A phenylalanine, set beside two leucines on a strand, marks the site studied here on a Rieske domain-containing protein from Reichenbachiella. A second strand and a lysine-bearing helix lie nearby, and the binder is a nanobody. All structures are computed, and every verdict on binding comes from a prediction about the interface, not from a measurement.

Target sequence: MTKILLFDSKGKAEKIVGLHKIVKLQIDDVRFCLTRNGENYFAFEEKCPHMSEDLSKGRINPYGEVVCPWHDYRFSLATGEETKNRCVDLKRYAVFWEEGGLYVEI

Starting nanobody: EVQLVESGGGLVQPGRSLTLSCAASGFTFSDNGMGWYRQAPGKQRELVAAIKNDIAYYADSVKGRFTISRDNAKNSIYLQMNSLRPEDTALYYCAIVLMYGSRITEFKNEDYWGQGTQVTVSS

Computed backbone of the complex, before any changes:
Amino acid sequence: MTKILLFDSKGKAEKIVGLHKIVKLQIDDVRFCLTRNGENYFAFEEKCPHMSEDLSKGRINPYGEVVCPWHDYRFSLATGEETKNRCVDLKRYAVFWEEGGLYVEI
Amino acid sequence: EVQLVESGGGLVQPGRSLTLSCAASGFTFSDNGMGWYRQAPGKQRELVAAIKNDIAYYADSVKGRFTISRDNAKNSIYLQMNSLRPEDTALYYCAIVLMYGSRITEFKNEDYWGQGTQVTVSS
């Protein structure tokens, strides 16, 4: 696990990652999604566990779930768990603020 | 929300120069790194130059020939391309990049890229 700085201020992060926007980022050979729900940020794998759909094309619903764009499978941002346990959990990466910067562990 | 518009491409003869421009909006321009990328037919998009806080990076293939610059008052970046070669023929894009130290983090969503401007270097 490598800690990587994504944004060095809250203001910068909020302007780039709009509320419920799902951005897709690449660092070296690793691609992942980042989203914001309220004041909290969440990072997760780009491919839906069900059929490898591109989750950056999905949406965030009011229940704090990322919704896959094809079959509307829903995954908790907080736990990664799919609502009916029909597939493996969505892989998530730790995202946290440290000394004014937003970091991800990948 | 983020919007990037490239311009200045065209058809030029080898050895000539072009200046590309990219106008940016929808974010705090001066706080972010910016880059020029290019994609030739059948090839992957490659980083050509990037700039943050007046510190510039250049790919080896363009060092000494291309110069990236930015004008924070106009929310714009530029790519001065001198001594153009047929190998520089490509669709040139500007993009927001996250630059911290030597690490560049790329956005993969189309929203964070311009539409591109074509540069064709041919006799």

Numbering runs sequentially along each chain, with no antibody scheme. Each trial changes the working design, meaning the best nanobody so far.

## Trial 1: G33A and Y100F

G33 in CDR1 has no steady target contact. Y100 in CDR3 lies along target L5, L6, F7 and D8, hydrogen-bonding to the D8 backbone. Will G33A with Y100F let the binder engage more strongly?

Result: No, far less strongly, by prediction. No reliable pose emerges, so neither change can be singled out.

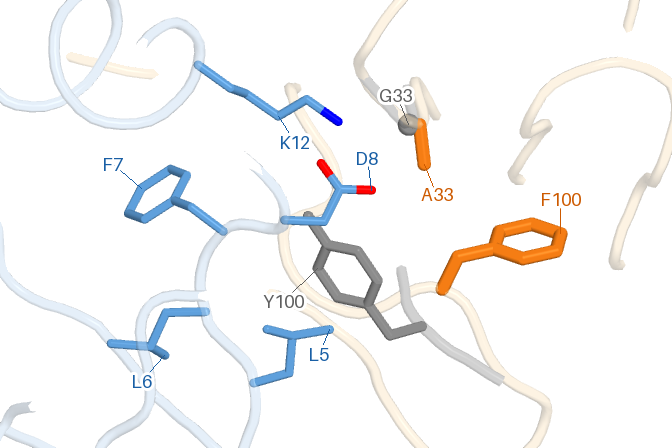
G33A and Y100F overlaid on the earlier pose near target L5 to D8, with old side chains gray, new ones orange and target residues blue. The close-ups each come from a single predicted structure, whose polar contacts are dashed; a bond that most other predictions lack is treated as absent in the text.

## Trial 2: Y100V and F107S

Y100 covers target L5 to D8, while F107, also in CDR3, rests against target I16, V23 and L25. How would you describe the impact of Y100V with F107S?

Result: Strongly negative for predicted binding, with no dependable pose. Shrinking both aromatic residues at once may remove too much nonpolar contact.

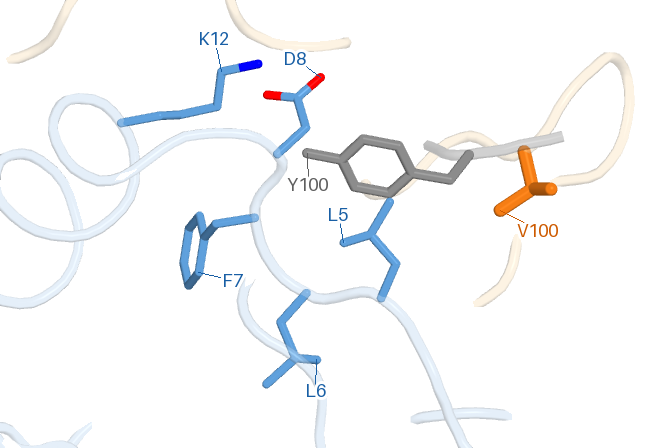
Y100V overlaid on the earlier pose, beside target L5 to D8.

## Trial 3: N109Y

N109 in CDR3 hydrogen-bonds to the backbone of target I22 and K24 and touches V23. Would you expect N109Y to destabilise the complex?

Result: Yes, severe destabilisation is predicted. The variant cannot be placed with confidence, but tyrosine probably cannot reproduce the small amide's bonds.

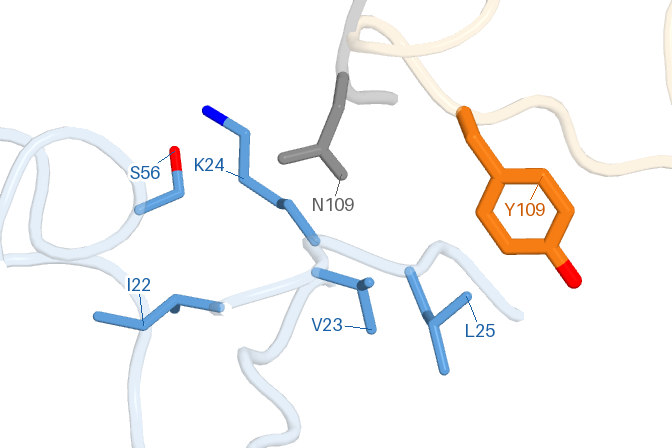
N109Y overlaid on the earlier pose, beside target I22 to L25.

## Trial 4: K108L

K108 in CDR3 pairs backbone to backbone with target K24 and leans on K24 and Q26, close to the positive R31. Is K108L a downgrade?

Result: No, a predicted upgrade, and it is carried forward. Leucine keeps those contacts and adds target L25 and R31, while binder Y112 settles against target I16. Replacing charge repulsion with packing probably explains the gain.

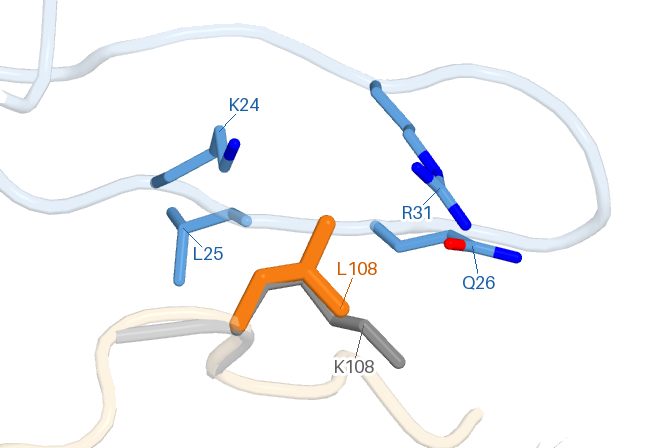
K108L with target K24, L25, Q26 and R31.

## Trial 5: E110D

E110 in CDR3 makes no lasting contact with the target. Would E110D compromise the binder's hold?

Result: Unlikely; the modelled hold stays about the same. The shorter acid also finds no steady partner, and the change is not kept.

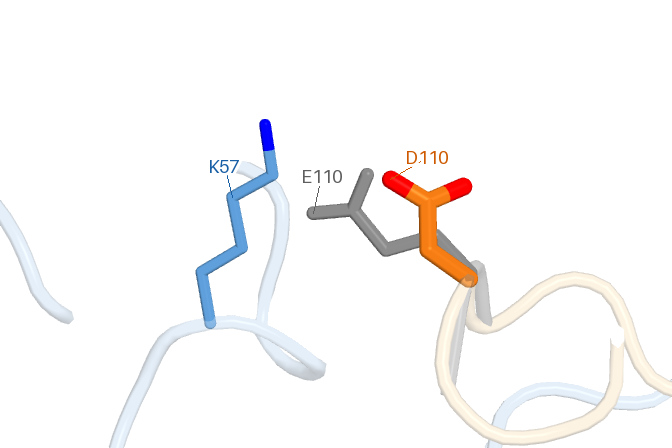
E110D with target K57.

## Trial 6: N32F and E110D

N32 in CDR1 only grazes target I16, and E110 has no regular partner. Will N32F with E110D strengthen engagement?

Result: Yes, stronger binding is predicted, and both changes join the working design. F32 nestles against target F7, K12 and I16, while D110 stays unengaged. Binder G26 and F27 gain contact with target K15, and binder K52 no longer sits near the like-charged target K12. Since E110D alone is neutral, the credit probably belongs to the new ring covering nonpolar surface.

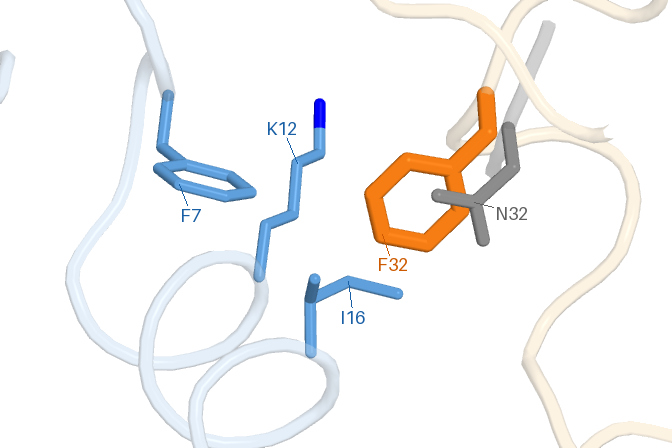
N32F with target F7, K12 and I16.

## Trial 7: F27D and L108Y

F27 in CDR1 rests on target K15, and L108 contacts target K24 to Q26 and R31. What impact would F27D with L108Y have on binding?

Result: A large negative one, as computed. Y108 keeps the backbone pairing and hydrogen-bonds to target Q26 and R31, but leaves L25. D27 hardly reaches target K15, and binder G26 loses its bond there. New polar contacts apparently fail to repay the lost packing, though either change could be responsible.

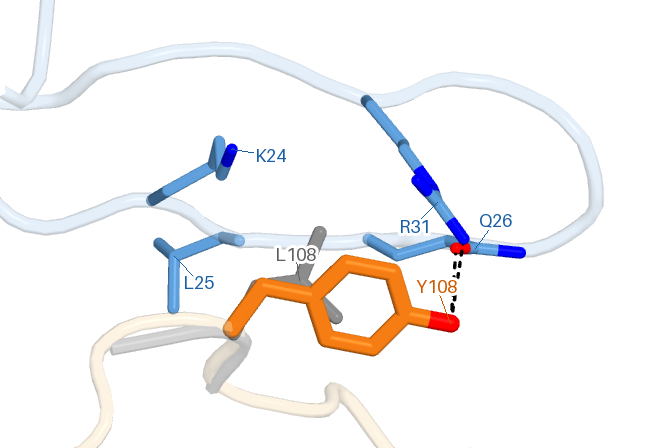
L108Y with target K24, L25, Q26 and R31.

## Trial 8: N109F

N109 still bonds to the target backbone at I22 and K24. Would you expect N109F to destabilise the complex?

Result: Yes, the complex is predicted to be less stable. F109 finds no steady contact, and binder Y112 loses target V23. As with tyrosine, the likely cost is the amide's hydrogen bonds.

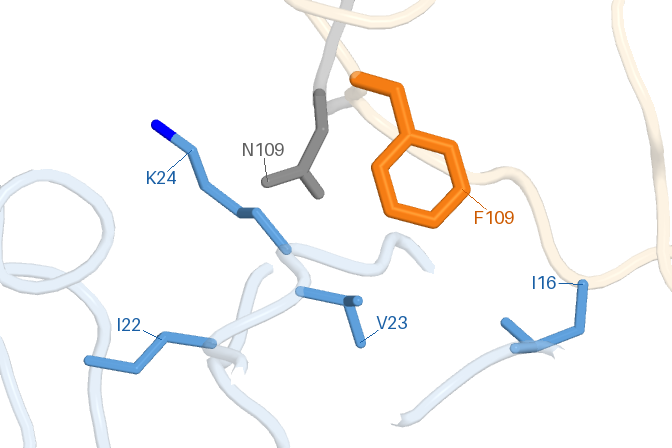
N109F with target I16, I22, V23 and K24.

## Trial 9: Y100F

Y100 spans target L5 to D8 and bonds to the D8 backbone. Should Y100F alone count as a downgrade?

Result: No, essentially a lateral move in predicted binding, and it is not kept. F100 loses the hydrogen bond but covers the same residues, suggesting that the ring matters more than the hydroxyl. This casts suspicion on G33A in trial 1, although the working design has since changed.

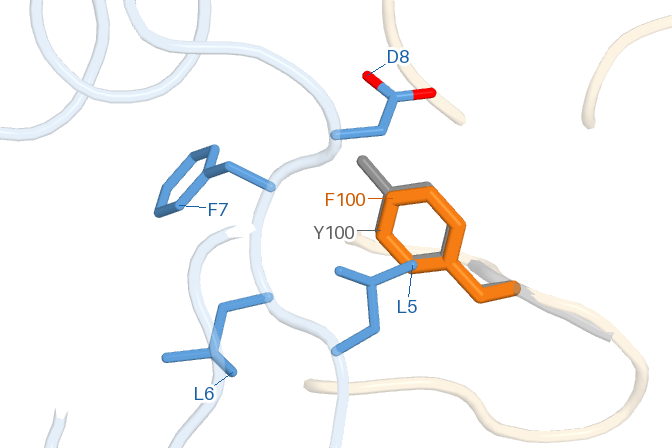
Y100F with target L5, L6, F7 and D8.

## Trial 10: Y100R

Y100 lays its ring along that largely nonpolar target stretch, which ends in the acidic D8. Would Y100R compromise the hold?

Result: Yes, a looser hold is predicted. Arginine touches only target L5 and forms no salt bridge with D8. A flexible, charged chain seems a poor substitute for the ring.

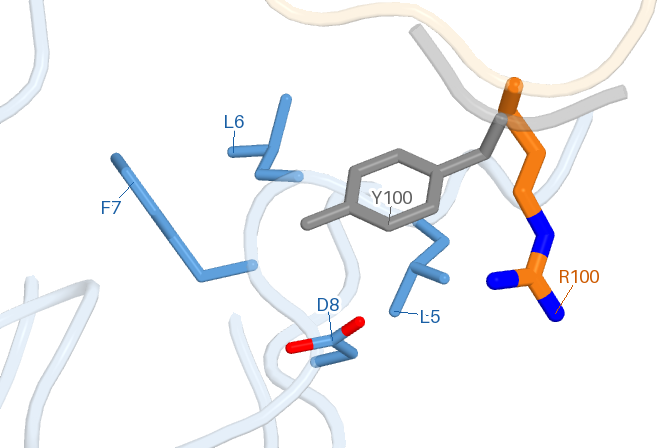
Y100R with target L5, L6, F7 and D8.

## Trial 11: Y100F and F107T

Y100 meets target L5 to D8, and F107 meets target I16, V23 and L25. Will Y100F with F107T let the binder engage more strongly?

Result: No, about as strongly in the prediction, so neither is kept. F100 preserves the ring's packing, while T107 reaches only target L25. Position 107 apparently can do without a ring, perhaps helped by new contacts such as binder T105 with target L6.

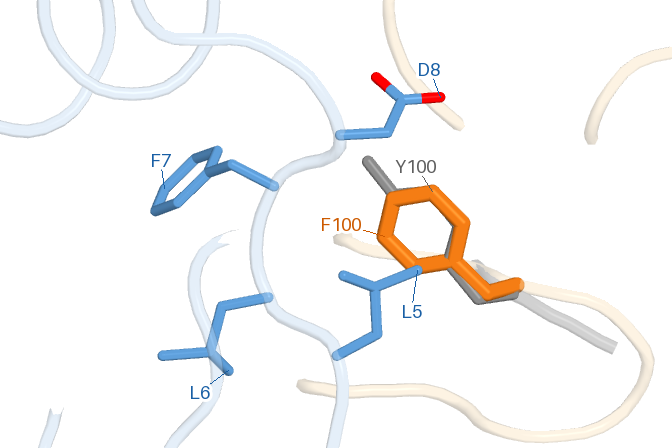
Y100F beside target L5 to D8.

## Trial 12: G26K and N109G

The backbone of G26 in CDR1 hydrogen-bonds to target K15, and N109 bonds to target I22 and K24. How would G26K with N109G affect binding?

Result: Negatively, the prediction suggests. K26 has no steady contact, G109 merely brushes target K24, and binder D111 loses its salt bridge to target K21. Both changed positions give up hydrogen bonds, so the blame cannot be divided.

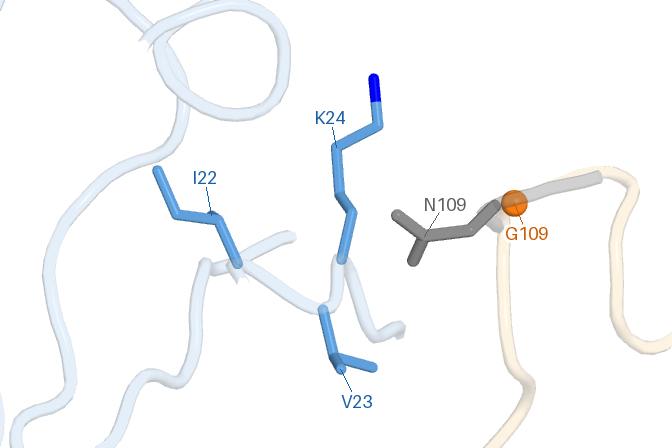
N109G with target I22, V23 and K24.

## Trial 13: R103Q

R103 in CDR3 lies against target I4 and I27. Would you expect R103Q to destabilise the complex?

Result: No, computed stability stays about the same, and R103 remains. Glutamine touches both isoleucines too, so this contact probably does not need a charge.

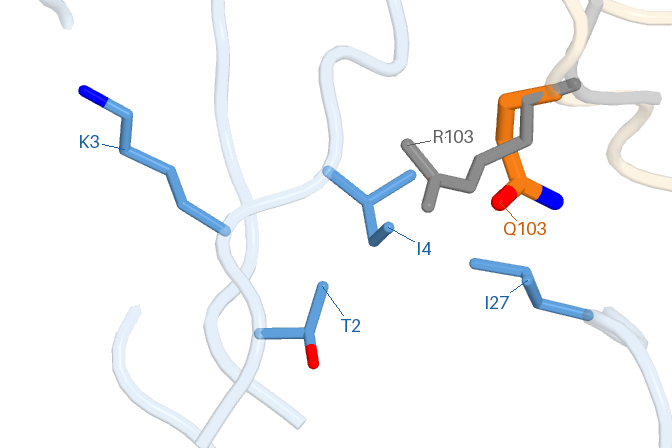
R103Q with target T2, K3, I4 and I27.

## Trial 14: Y112R

Y112 in CDR3 hydrogen-bonds to the backbone of target I16 and contacts I16, K21 and V23. Is Y112R a downgrade?

Result: No, it is predicted to be a lateral move, and Y112 stays. Arginine keeps the hydrogen bond but loses the packing. A salt bridge from binder D110 to target K57 appears as the one from binder D111 to target K21 goes, which may partly compensate.

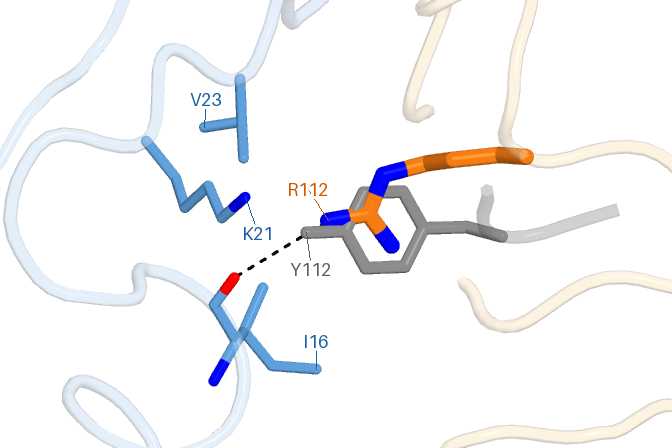
Y112R with target I16, K21 and V23.

## Trial 15: F107I

F107 sits on the nonpolar patch of target I16, V23 and L25. Would F107I compromise the hold?

Result: Unlikely; the hold is expected to tighten, and the change enters the working design. Isoleucine retains target I16 and L25 but not V23. Its branched shape may fit better, though the contacts alone do not explain the gain, since several are lost elsewhere.

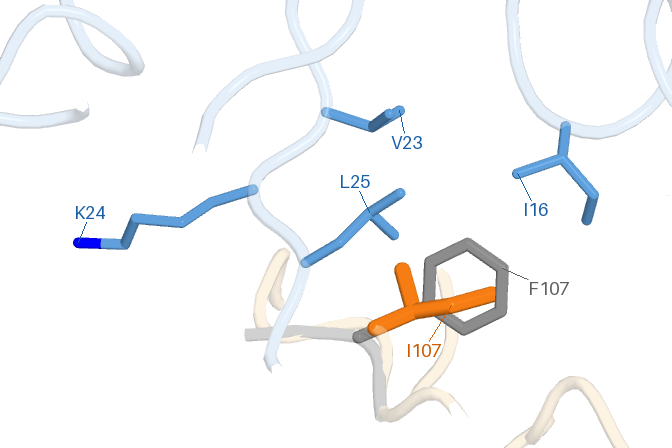
F107I with target I16, V23, K24 and L25.

## Trial 16: E106F

E106 in CDR3 shares a backbone-to-backbone hydrogen bond with target Q26. Will E106F strengthen engagement?

Result: No, weaker binding is predicted. Phenylalanine keeps the bond and adds packing against target Q26, so the contacts offer no clear reason for the decline.

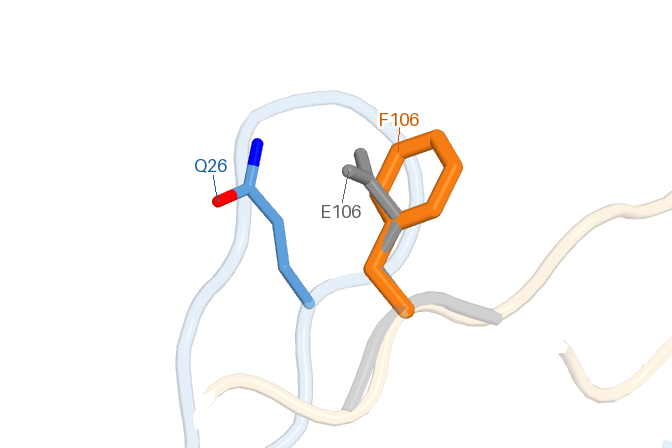
E106F with target Q26.

## Trial 17: L98V

L98 in CDR3 now touches only target F7. How would you describe the impact of L98V?

Result: Negligible for predicted binding, and L98 stays. Valine still reaches target F7, although binder Y100 slips off target L6. A smaller aliphatic side chain seems sufficient.

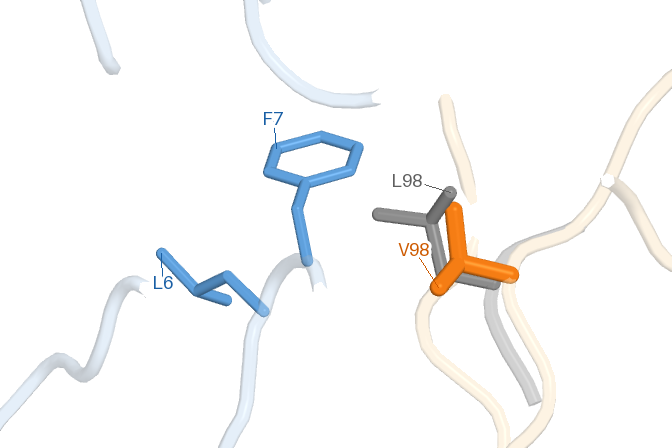
L98V with target L6 and F7.

## Trial 18: L98Y

L98 shares target F7 with binder Y100. Would you expect L98Y to destabilise the complex?

Result: Yes, the modelled complex is less stable. Y98 contacts target L6 and F7 and hydrogen-bonds to D8, but binder Y100 loses its packing on the first two and its bond to the third. The two tyrosines probably compete for one surface.

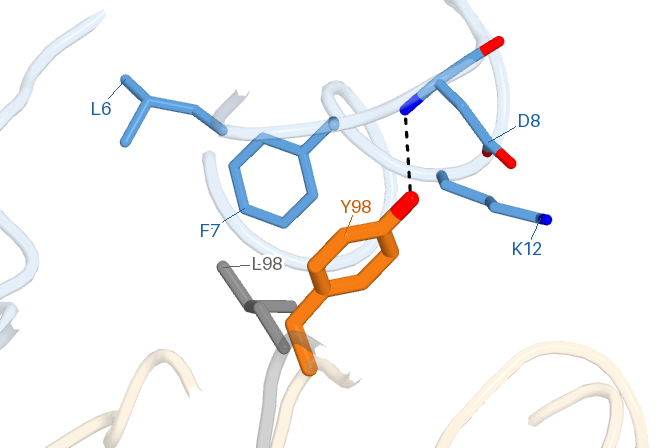
L98Y with target L6, F7, D8 and K12.

## Trial 19: G26Y and I107V

G26 bonds through its backbone to target K15, and I107 touches target I16 and L25. Should G26Y with I107V count as a downgrade?

Result: Yes, a predicted downgrade. Y26 has no steady contact, V107 retains only target L25, and binder Y112 loses its packing against target I16. The lost bond, the shorter side chain or both may be responsible.

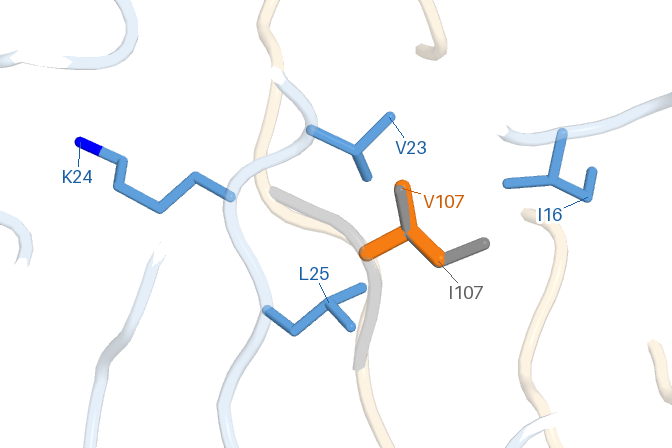
I107V with target I16, V23, K24 and L25.

## What this target wants

The best design comes from trial 15 and carries N32F, F107I, K108L and E110D. Its predicted binding is far better than that of the start, and its interface is modelled with confidence.

Final nanobody: EVQLVESGGGLVQPGRSLTLSCAASGFTFSDFGMGWYRQAPGKQRELVAAIKNDIAYYADSVKGRFTISRDNAKNSIYLQMNSLRPEDTALYYCAIVLMYGSRITEILNDDYWGQGTQVTVSS

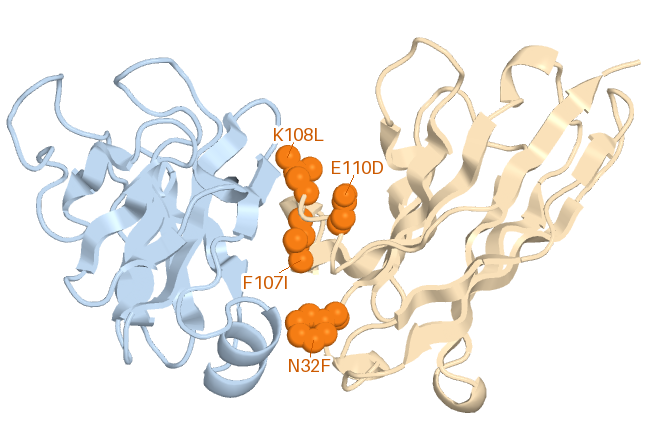
The whole final complex, with the target pale blue, the binder pale orange and side chains that differ from the start as orange spheres.

The predictions favor a CDR3 that runs along the target strand, pairing the backbones of binder 106 and 108 with target Q26 and K24. Isoleucine at 107 suits target I16 and L25, and leucine at 108 does better than lysine beside target R31. Asparagine at 109 supplies hydrogen bonds to the target backbone, and every variant that replaces it fares worse.

Around target F7, they favor an aromatic ring at binder 100 and a modest aliphatic residue at 98. Against the target helix, they favor phenylalanine at binder 32. Keeping binder G26, F27 and G33 is prudent, although each is changed only as part of a pair. Binder positions 103, 110 and 112 tolerate the replacements tried.

The predictions argue against arginine at binder 100 and against the aromatic replacements tried at 98, 106 and 109. Added bulk appears useful where it covers available nonpolar surface, and costly where it displaces a neighbour or removes hydrogen bonds to the target backbone.